# A helical minibinder at a mixed surface of a DUF1831 protein

The target, a DUF1831 domain-containing protein from Lactobacillaceae, poses a problem of mixed chemistry. Its site runs across β-strands and neighboring loops, where methionine and leucine lie among lysines, asparagines and an aspartate. A binder has to cover the nonpolar patches while giving the polar groups partners as good as the water they lose.

Target sequence: MAHLTDQVTGDEQKYTLSPNIKKYSLKDVGFVETNNGNFLFDRPIGDSPYDAKFKLKISIAKDLDKLKMSVTDMTGMTDINISKLKDTDAMIELYQYILDDFIKREILVKN

Starting binder, 74 residues: SEEEAEFFRELLEILKNNYRKMFKIYMNLRKLVKESGGDEELKAIAKIFRKALREYREIVMEIEFALDEVEEEQ

Predicted complex (target, then binder):
Amino acid sequence: MAHLTDQVTGDEQKYTLSPNIKKYSLKDVGFVETNNGNFLFDRPIGDSPYDAKFKLKISIAKDLDKLKMSVTDMTGMTDINISKLKDTDAMIELYQYILDDFIKREILVKN
Amino acid sequence: SEEEAEFFRELLEILKNNYRKMFKIYMNLRKLVKESGGDEELKAIAKIFRKALREYREIVMEIEFALDEVEEEQ
């Protein structure tokens, strides 16, 4: 059960599932429950008024005991190293804003 | 086990590669629907394809969690 903590590639900040996490909070912030009861957050994040080029993807297991998080391309299947992106300040700010909201809602804690 | 971990890693690589191809096809299908002015048969096919991609993504997530479990045992 040592999978409570994860980090996005290119971000030094680690995040851990909050001990106070609740399933209703996940649904409130936009996680979708899968057929097997897991939770997926999968939101385009962009710093352009046009199409976003990246997604924030967060997976939480049904027992609220495993966390996976990544920034990906729009397929959701290719991890992106956010430290190597150029001209993405607005995308990084949205990424941090979303995670700060999850912290305020006791879904995540900073590790 | 090492054998299980190697199996899941290889399976994930294959599934992700295939998903990327299917995603590209779906995006092209979305474009065709738009260019046709919302053709009903194309919309129905696109809807089915989108649902299949969603379910495929869930399978990928399950295998990712399974790999984490197997790697924890090592």

All structures and binding outcomes described here come from computation, and none is a measurement.

The binder's first helix lays K16, Y19, R20 and F23 against the target loop bearing M74, T75 and M77. Its second helix, from R57 to E72, crosses the strands and reaches the target's N-terminus. Every swap is made in the binder, and each mutant is built on and compared with the current lead, initially the starting design.

## The patch around target M77 and D42

R20M/R57Y is predicted to destabilize the complex severely. Binder R20 hydrogen-bonds to target T78 and the backbone of M77, whereas methionine only packs against T75 and M77. On the second helix, tyrosine keeps R57's contact with target L40 and M77 but cannot form its salt bridge to D42. Both swaps give up polar interactions, and either could account for the loss.

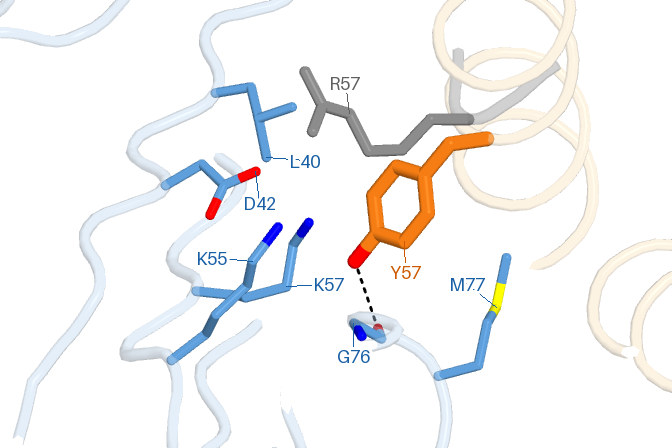
R57Y beside target L40, D42, K55, K57 and M77, with the old side chain in gray, the new one in orange and target residues in blue. These views use one predicted model apiece and draw its polar contacts as dashes; the discussion ignores those that don't recur across predictions.

## The target's N-terminus, K66 and K68

With E72K, predicted binding is essentially unchanged. Lysine lies against target A2 and H3 as glutamate does, but drops the hydrogen bond to H3, which binder D68 now supplies. Tolerance of a charge reversal suggests that little depends on this side chain.

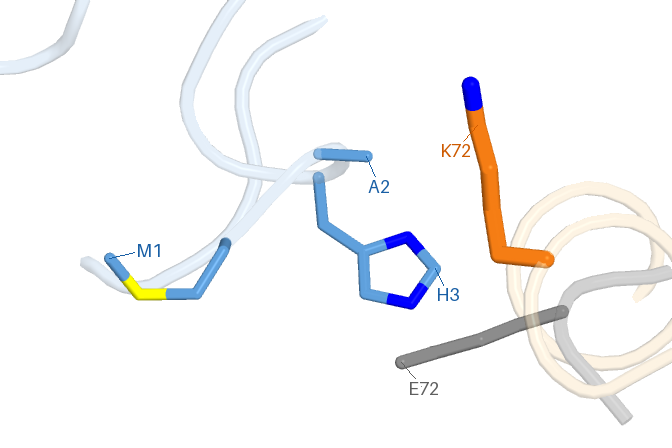
E72K next to target M1, A2 and H3.

The E64L/D68E mutant is expected to be a weaker binder. Leucine preserves position 64's packing against target K68. Glutamate at binder position 68 still touches target H3, but loses the salt bridge to K68 and the backbone hydrogen bond with H3. An extra methylene may misplace the carboxylate, although removing the acid at 64 could also cost something near the target's lysines.

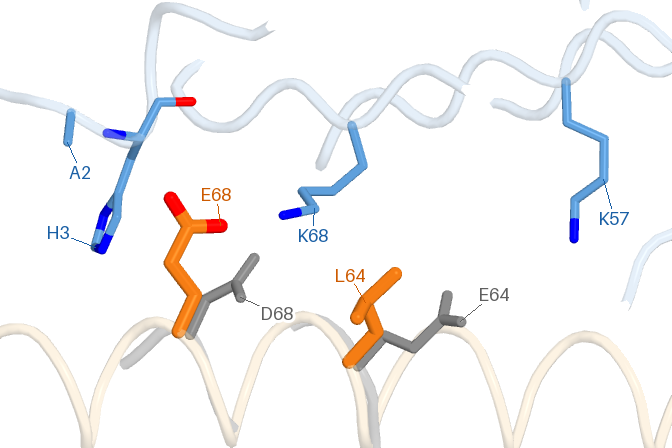
E64L and D68E with target A2, H3, K57 and K68.

E69F is predicted to diminish binding. The ring packs against target H3, K66 and K68, a wider reach than glutamate's, but the salt bridge to K66 disappears. Binder M61 also slips off target N38 and S59. Broader nonpolar contact apparently does not repay the lost charge pair and the disturbed packing.

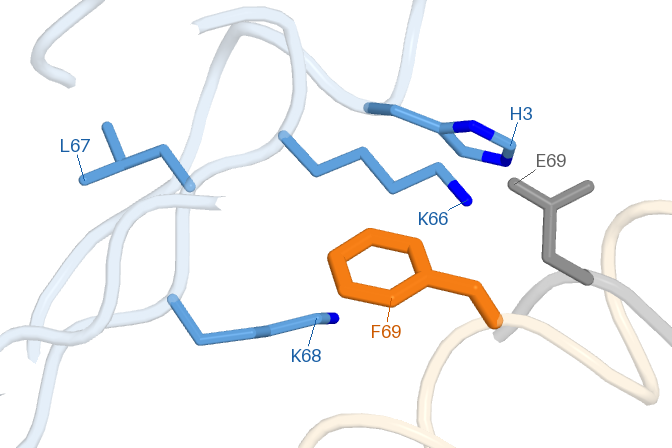
E69F among target H3, K66, L67 and K68.

## Contacts along both helices

K16V/R57Y makes for a much weaker binder in the prediction. Valine retains position 16's contact with target M77, while binder R20 loses its grip on that residue. Tyrosine at 57 hydrogen-bonds to target K57 this time, yet again leaves D42 without its salt bridge. R57Y is common to two large losses, which makes it the likely cause, though it is never tested alone.

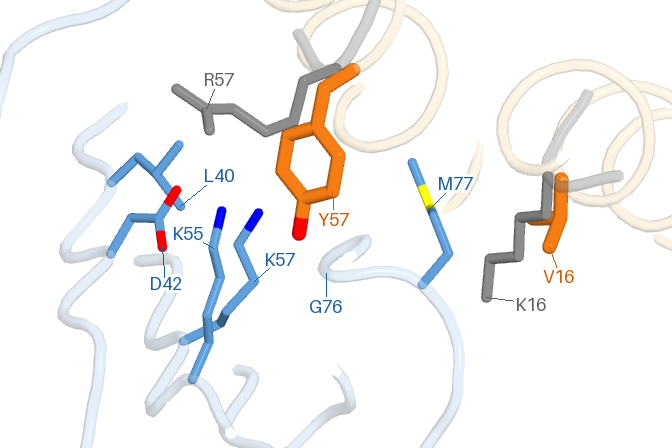
K16V/R57Y, with target L40, D42, K55, K57 and M77 drawn.

For Y19M/D68N, the model predicts a sharp drop in binding. Methionine at 19 touches target M77 but not T75. Asparagine at 68, close to aspartate in shape but uncharged, only grazes target K68 and loses H3, and binder E64 and F65 also come away from K68. The two swaps cannot be separated, but both replacements of binder D68 break its salt bridge and accompany weaker predicted binding.

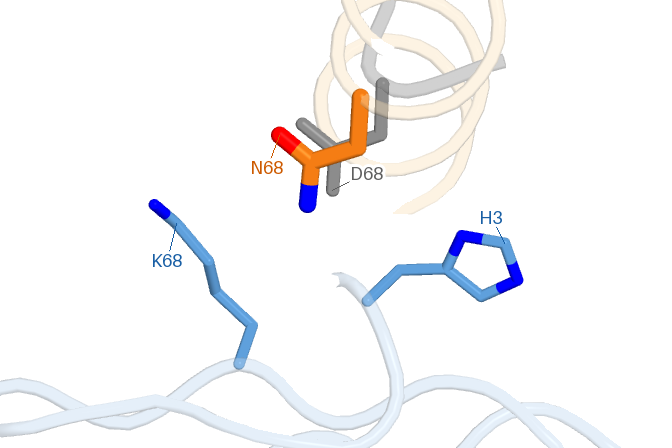
D68N near target H3 and K68.

V60L/E72A is predicted to leave the stability of the complex about where it is. Leucine meets target M77 just as valine does, while alanine at 72 keeps only a faint contact with H3. Binder Y19 loses target T75 and binder R57 loses M77 without evident cost, so these particular contacts seem dispensable.

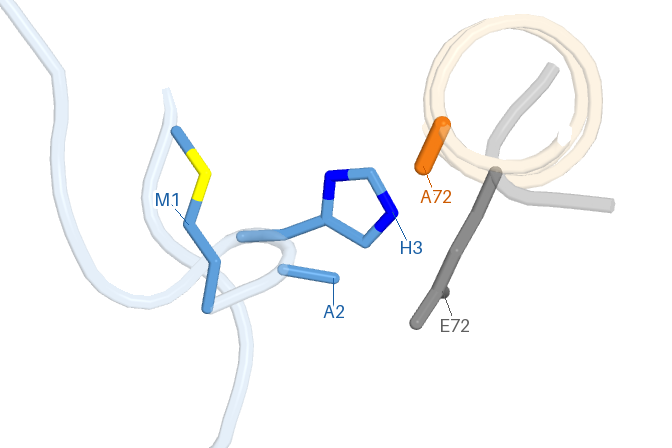
E72A facing target M1, A2 and H3.

E72D likewise makes no appreciable difference to predicted binding. The shorter acid still packs against and hydrogen-bonds to target H3, giving up only A2. Lysine, alanine and aspartate are thus all accepted here, as might be expected near the end of a helix.

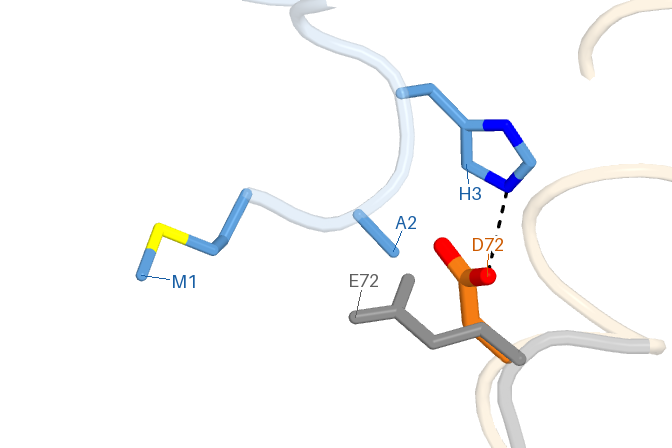
E72D alongside target M1, A2 and H3.

## The methionine loop and the adjoining strands

The F23Y mutant is expected to bind about as well as the current lead. Its ring stays on target M74 and T75, and the hydroxyl adds a hydrogen bond to the backbone of M74. At an exposed loop, such a bond may merely replace one with water.

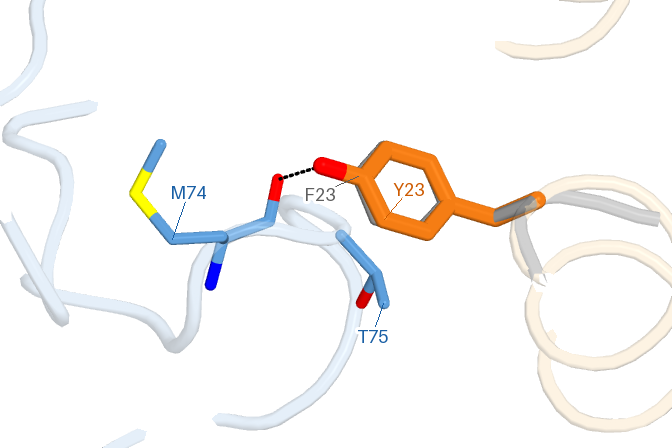
F23Y against target M74 and T75.

R57K neither boosts nor diminishes predicted binding to any real degree. Lysine reproduces arginine's contacts, packing on target L40 and M77 and forming the salt bridge to D42, with the like charge of target K55 still close. Set beside the tyrosine mutants, this suggests that the position needs a positive charge on a long, flexible chain, and that either basic residue will serve.

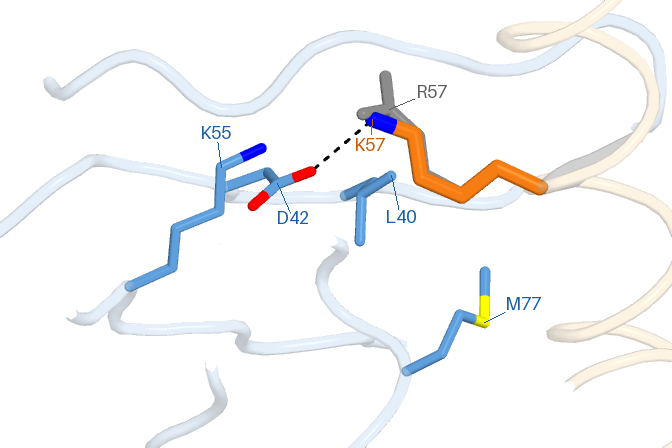
R57K with target L40, D42, K55 and M77.

## The strand face and the asparagine turn

E64Q/F65V is predicted to destabilize the complex greatly. Binder F65 spreads over target S59, I60, A61, K66 and K68, where an aromatic ring can lie on backbone and on the hydrocarbon stems of lysines. Valine reaches none of these and merely brushes N38. Glutamine at 64 scarcely meets target K68, and binder D68 detaches from H3. Loss of the ring is the most plausible cause, though the neutralized acid may contribute.

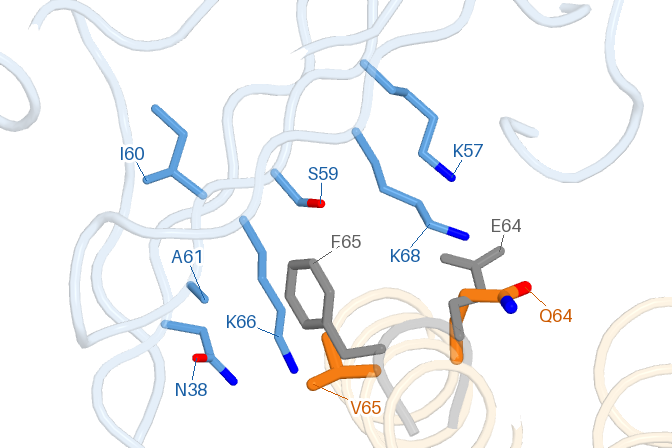
E64Q and F65V over target N38, K57, S59, I60, A61, K66 and K68.

E62I is predicted to boost binding, and it becomes the current lead. Glutamate hydrogen-bonds to target N36 and N38, while isoleucine makes only glancing contact with N38, so the local contacts do not explain the gain. Elsewhere, binder R54 meets target V32, and binder R57 hydrogen-bonds to the backbone of F41 and no longer sits close to K55. Removing the long glutamate may let the helix settle differently.

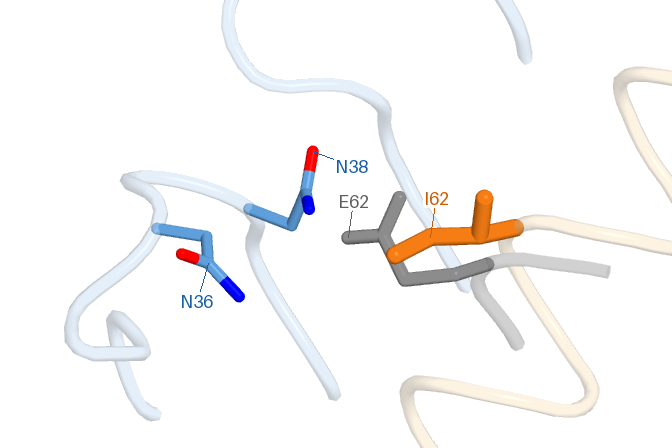
E62I beside target N36 and N38.

Added to this lead, M22T has no notable effect on predicted binding. Neither methionine nor threonine at this first-helix position makes a lasting contact with the target, which fits the neutral result.

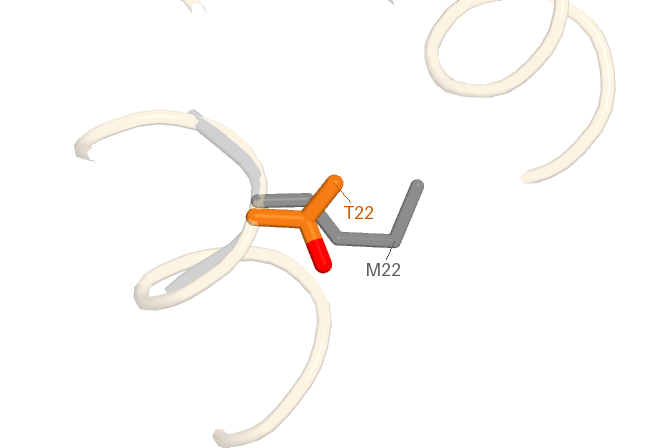
M22T, with no target residue near enough to be drawn.

M61V/I62D is predicted to stabilize the complex further and takes over as the current lead. Valine at 61 rests on target L40, where the lead's methionine lies on N38 and S59. Aspartate at 62 hydrogen-bonds to target T34, N38 and the backbone of N36, and packs against T34 and N36. Binder E64 also gains a salt bridge to target K57.

Since the starting glutamate carries the same charge, reach may be what matters at 62: a short acid could fit the turn where a longer one holds the helix awkwardly. The valine arrives with it, however, so neither swap can take the credit alone.

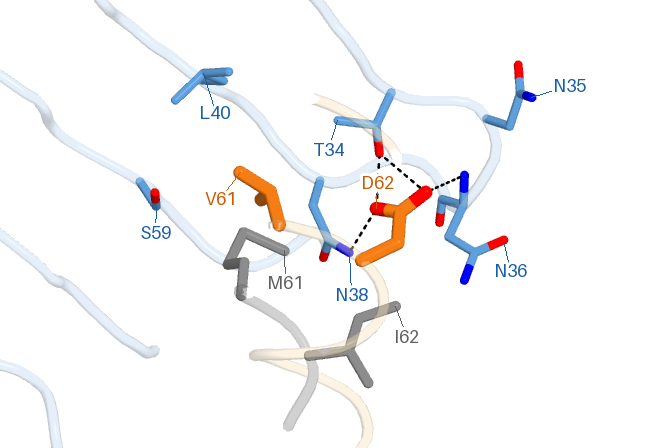
M61V and I62D with target T34, N35, N36, N38, L40 and S59.

## The flanks at target V32 and M77

E58R is expected to be neither a stronger nor a weaker binder than the current lead. Arginine keeps the contact with target T34 and extends to V32, and binder V61 now touches T34 too. Neither side chain has a charged partner in this lead, which may explain why reversing the charge matters so little.

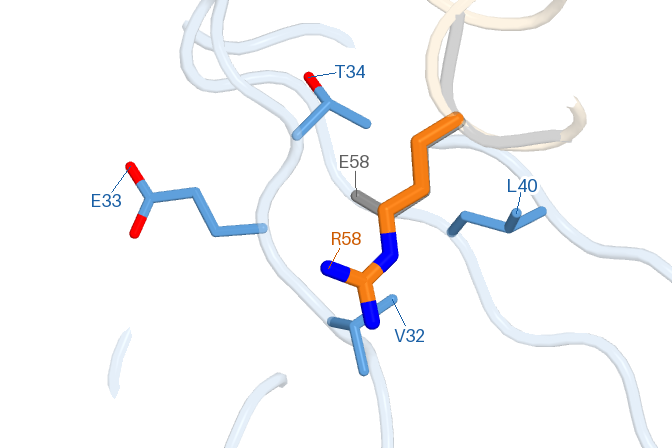
E58R near target V32, E33, T34 and L40.

K16E leaves predicted binding much the same. Glutamate packs on target M77 as lysine does, suggesting that the hydrocarbon stem makes the contact whatever charge it carries. Binder R57 loses its contact with M77 and binder E64 its salt bridge to target K57, with no clear penalty.

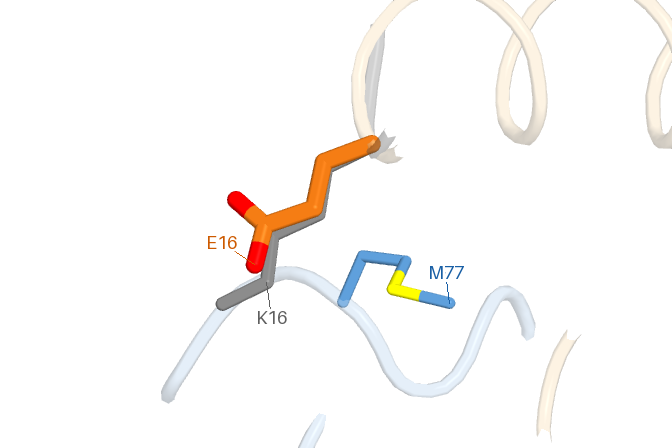
K16E next to target M77.

## What the target asks of a binder

The best design is the M61V/I62D mutant, which differs from the start by M61V/E62D. It is expected to be a much stronger binder than the starting design, and its interface is predicted with confidence.

Its sequence: SEEEAEFFRELLEILKNNYRKMFKIYMNLRKLVKESGGDEELKAIAKIFRKALREYREIVVDIEFALDEVEEEQ

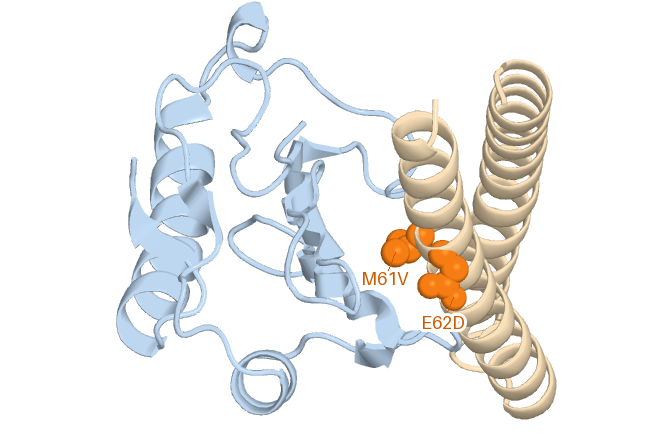
The whole final complex, with the target in pale blue, the binder in pale orange and the side chains that differ from the start as orange spheres.

The predictions favor a second helix that matches each part of the site in both charge and reach. They point to arginine or lysine at binder position 57 for target D42, a broad aromatic ring at 65 over the S59 to K68 surface, and aspartate at 68 for target K68. Valine at 61 on target L40, together with aspartate at 62 against T34, N36 and N38, is the best combination tried. An acid at 69 is preferred to phenylalanine, although in the best design it is binder E72 that pairs with target K66.

On the first helix, the predictions support keeping Y19 and R20 on the target's M77 loop, with either phenylalanine or tyrosine at 23. The evidence for binder positions 19, 20, 64, 65 and 68 comes from double swaps and is correspondingly less certain. Positions 16, 22, 58, 60 and 72 show room for variation.

The changes that the predictions disfavor are trading a salt bridge for nonpolar bulk, shrinking the ring at 65, and lengthening or neutralizing the acid at 68. An added contact or hydrogen bond does not by itself raise predicted affinity, and the gains come from mutants that alter how the binder meets the target's T34 to L40 stretch.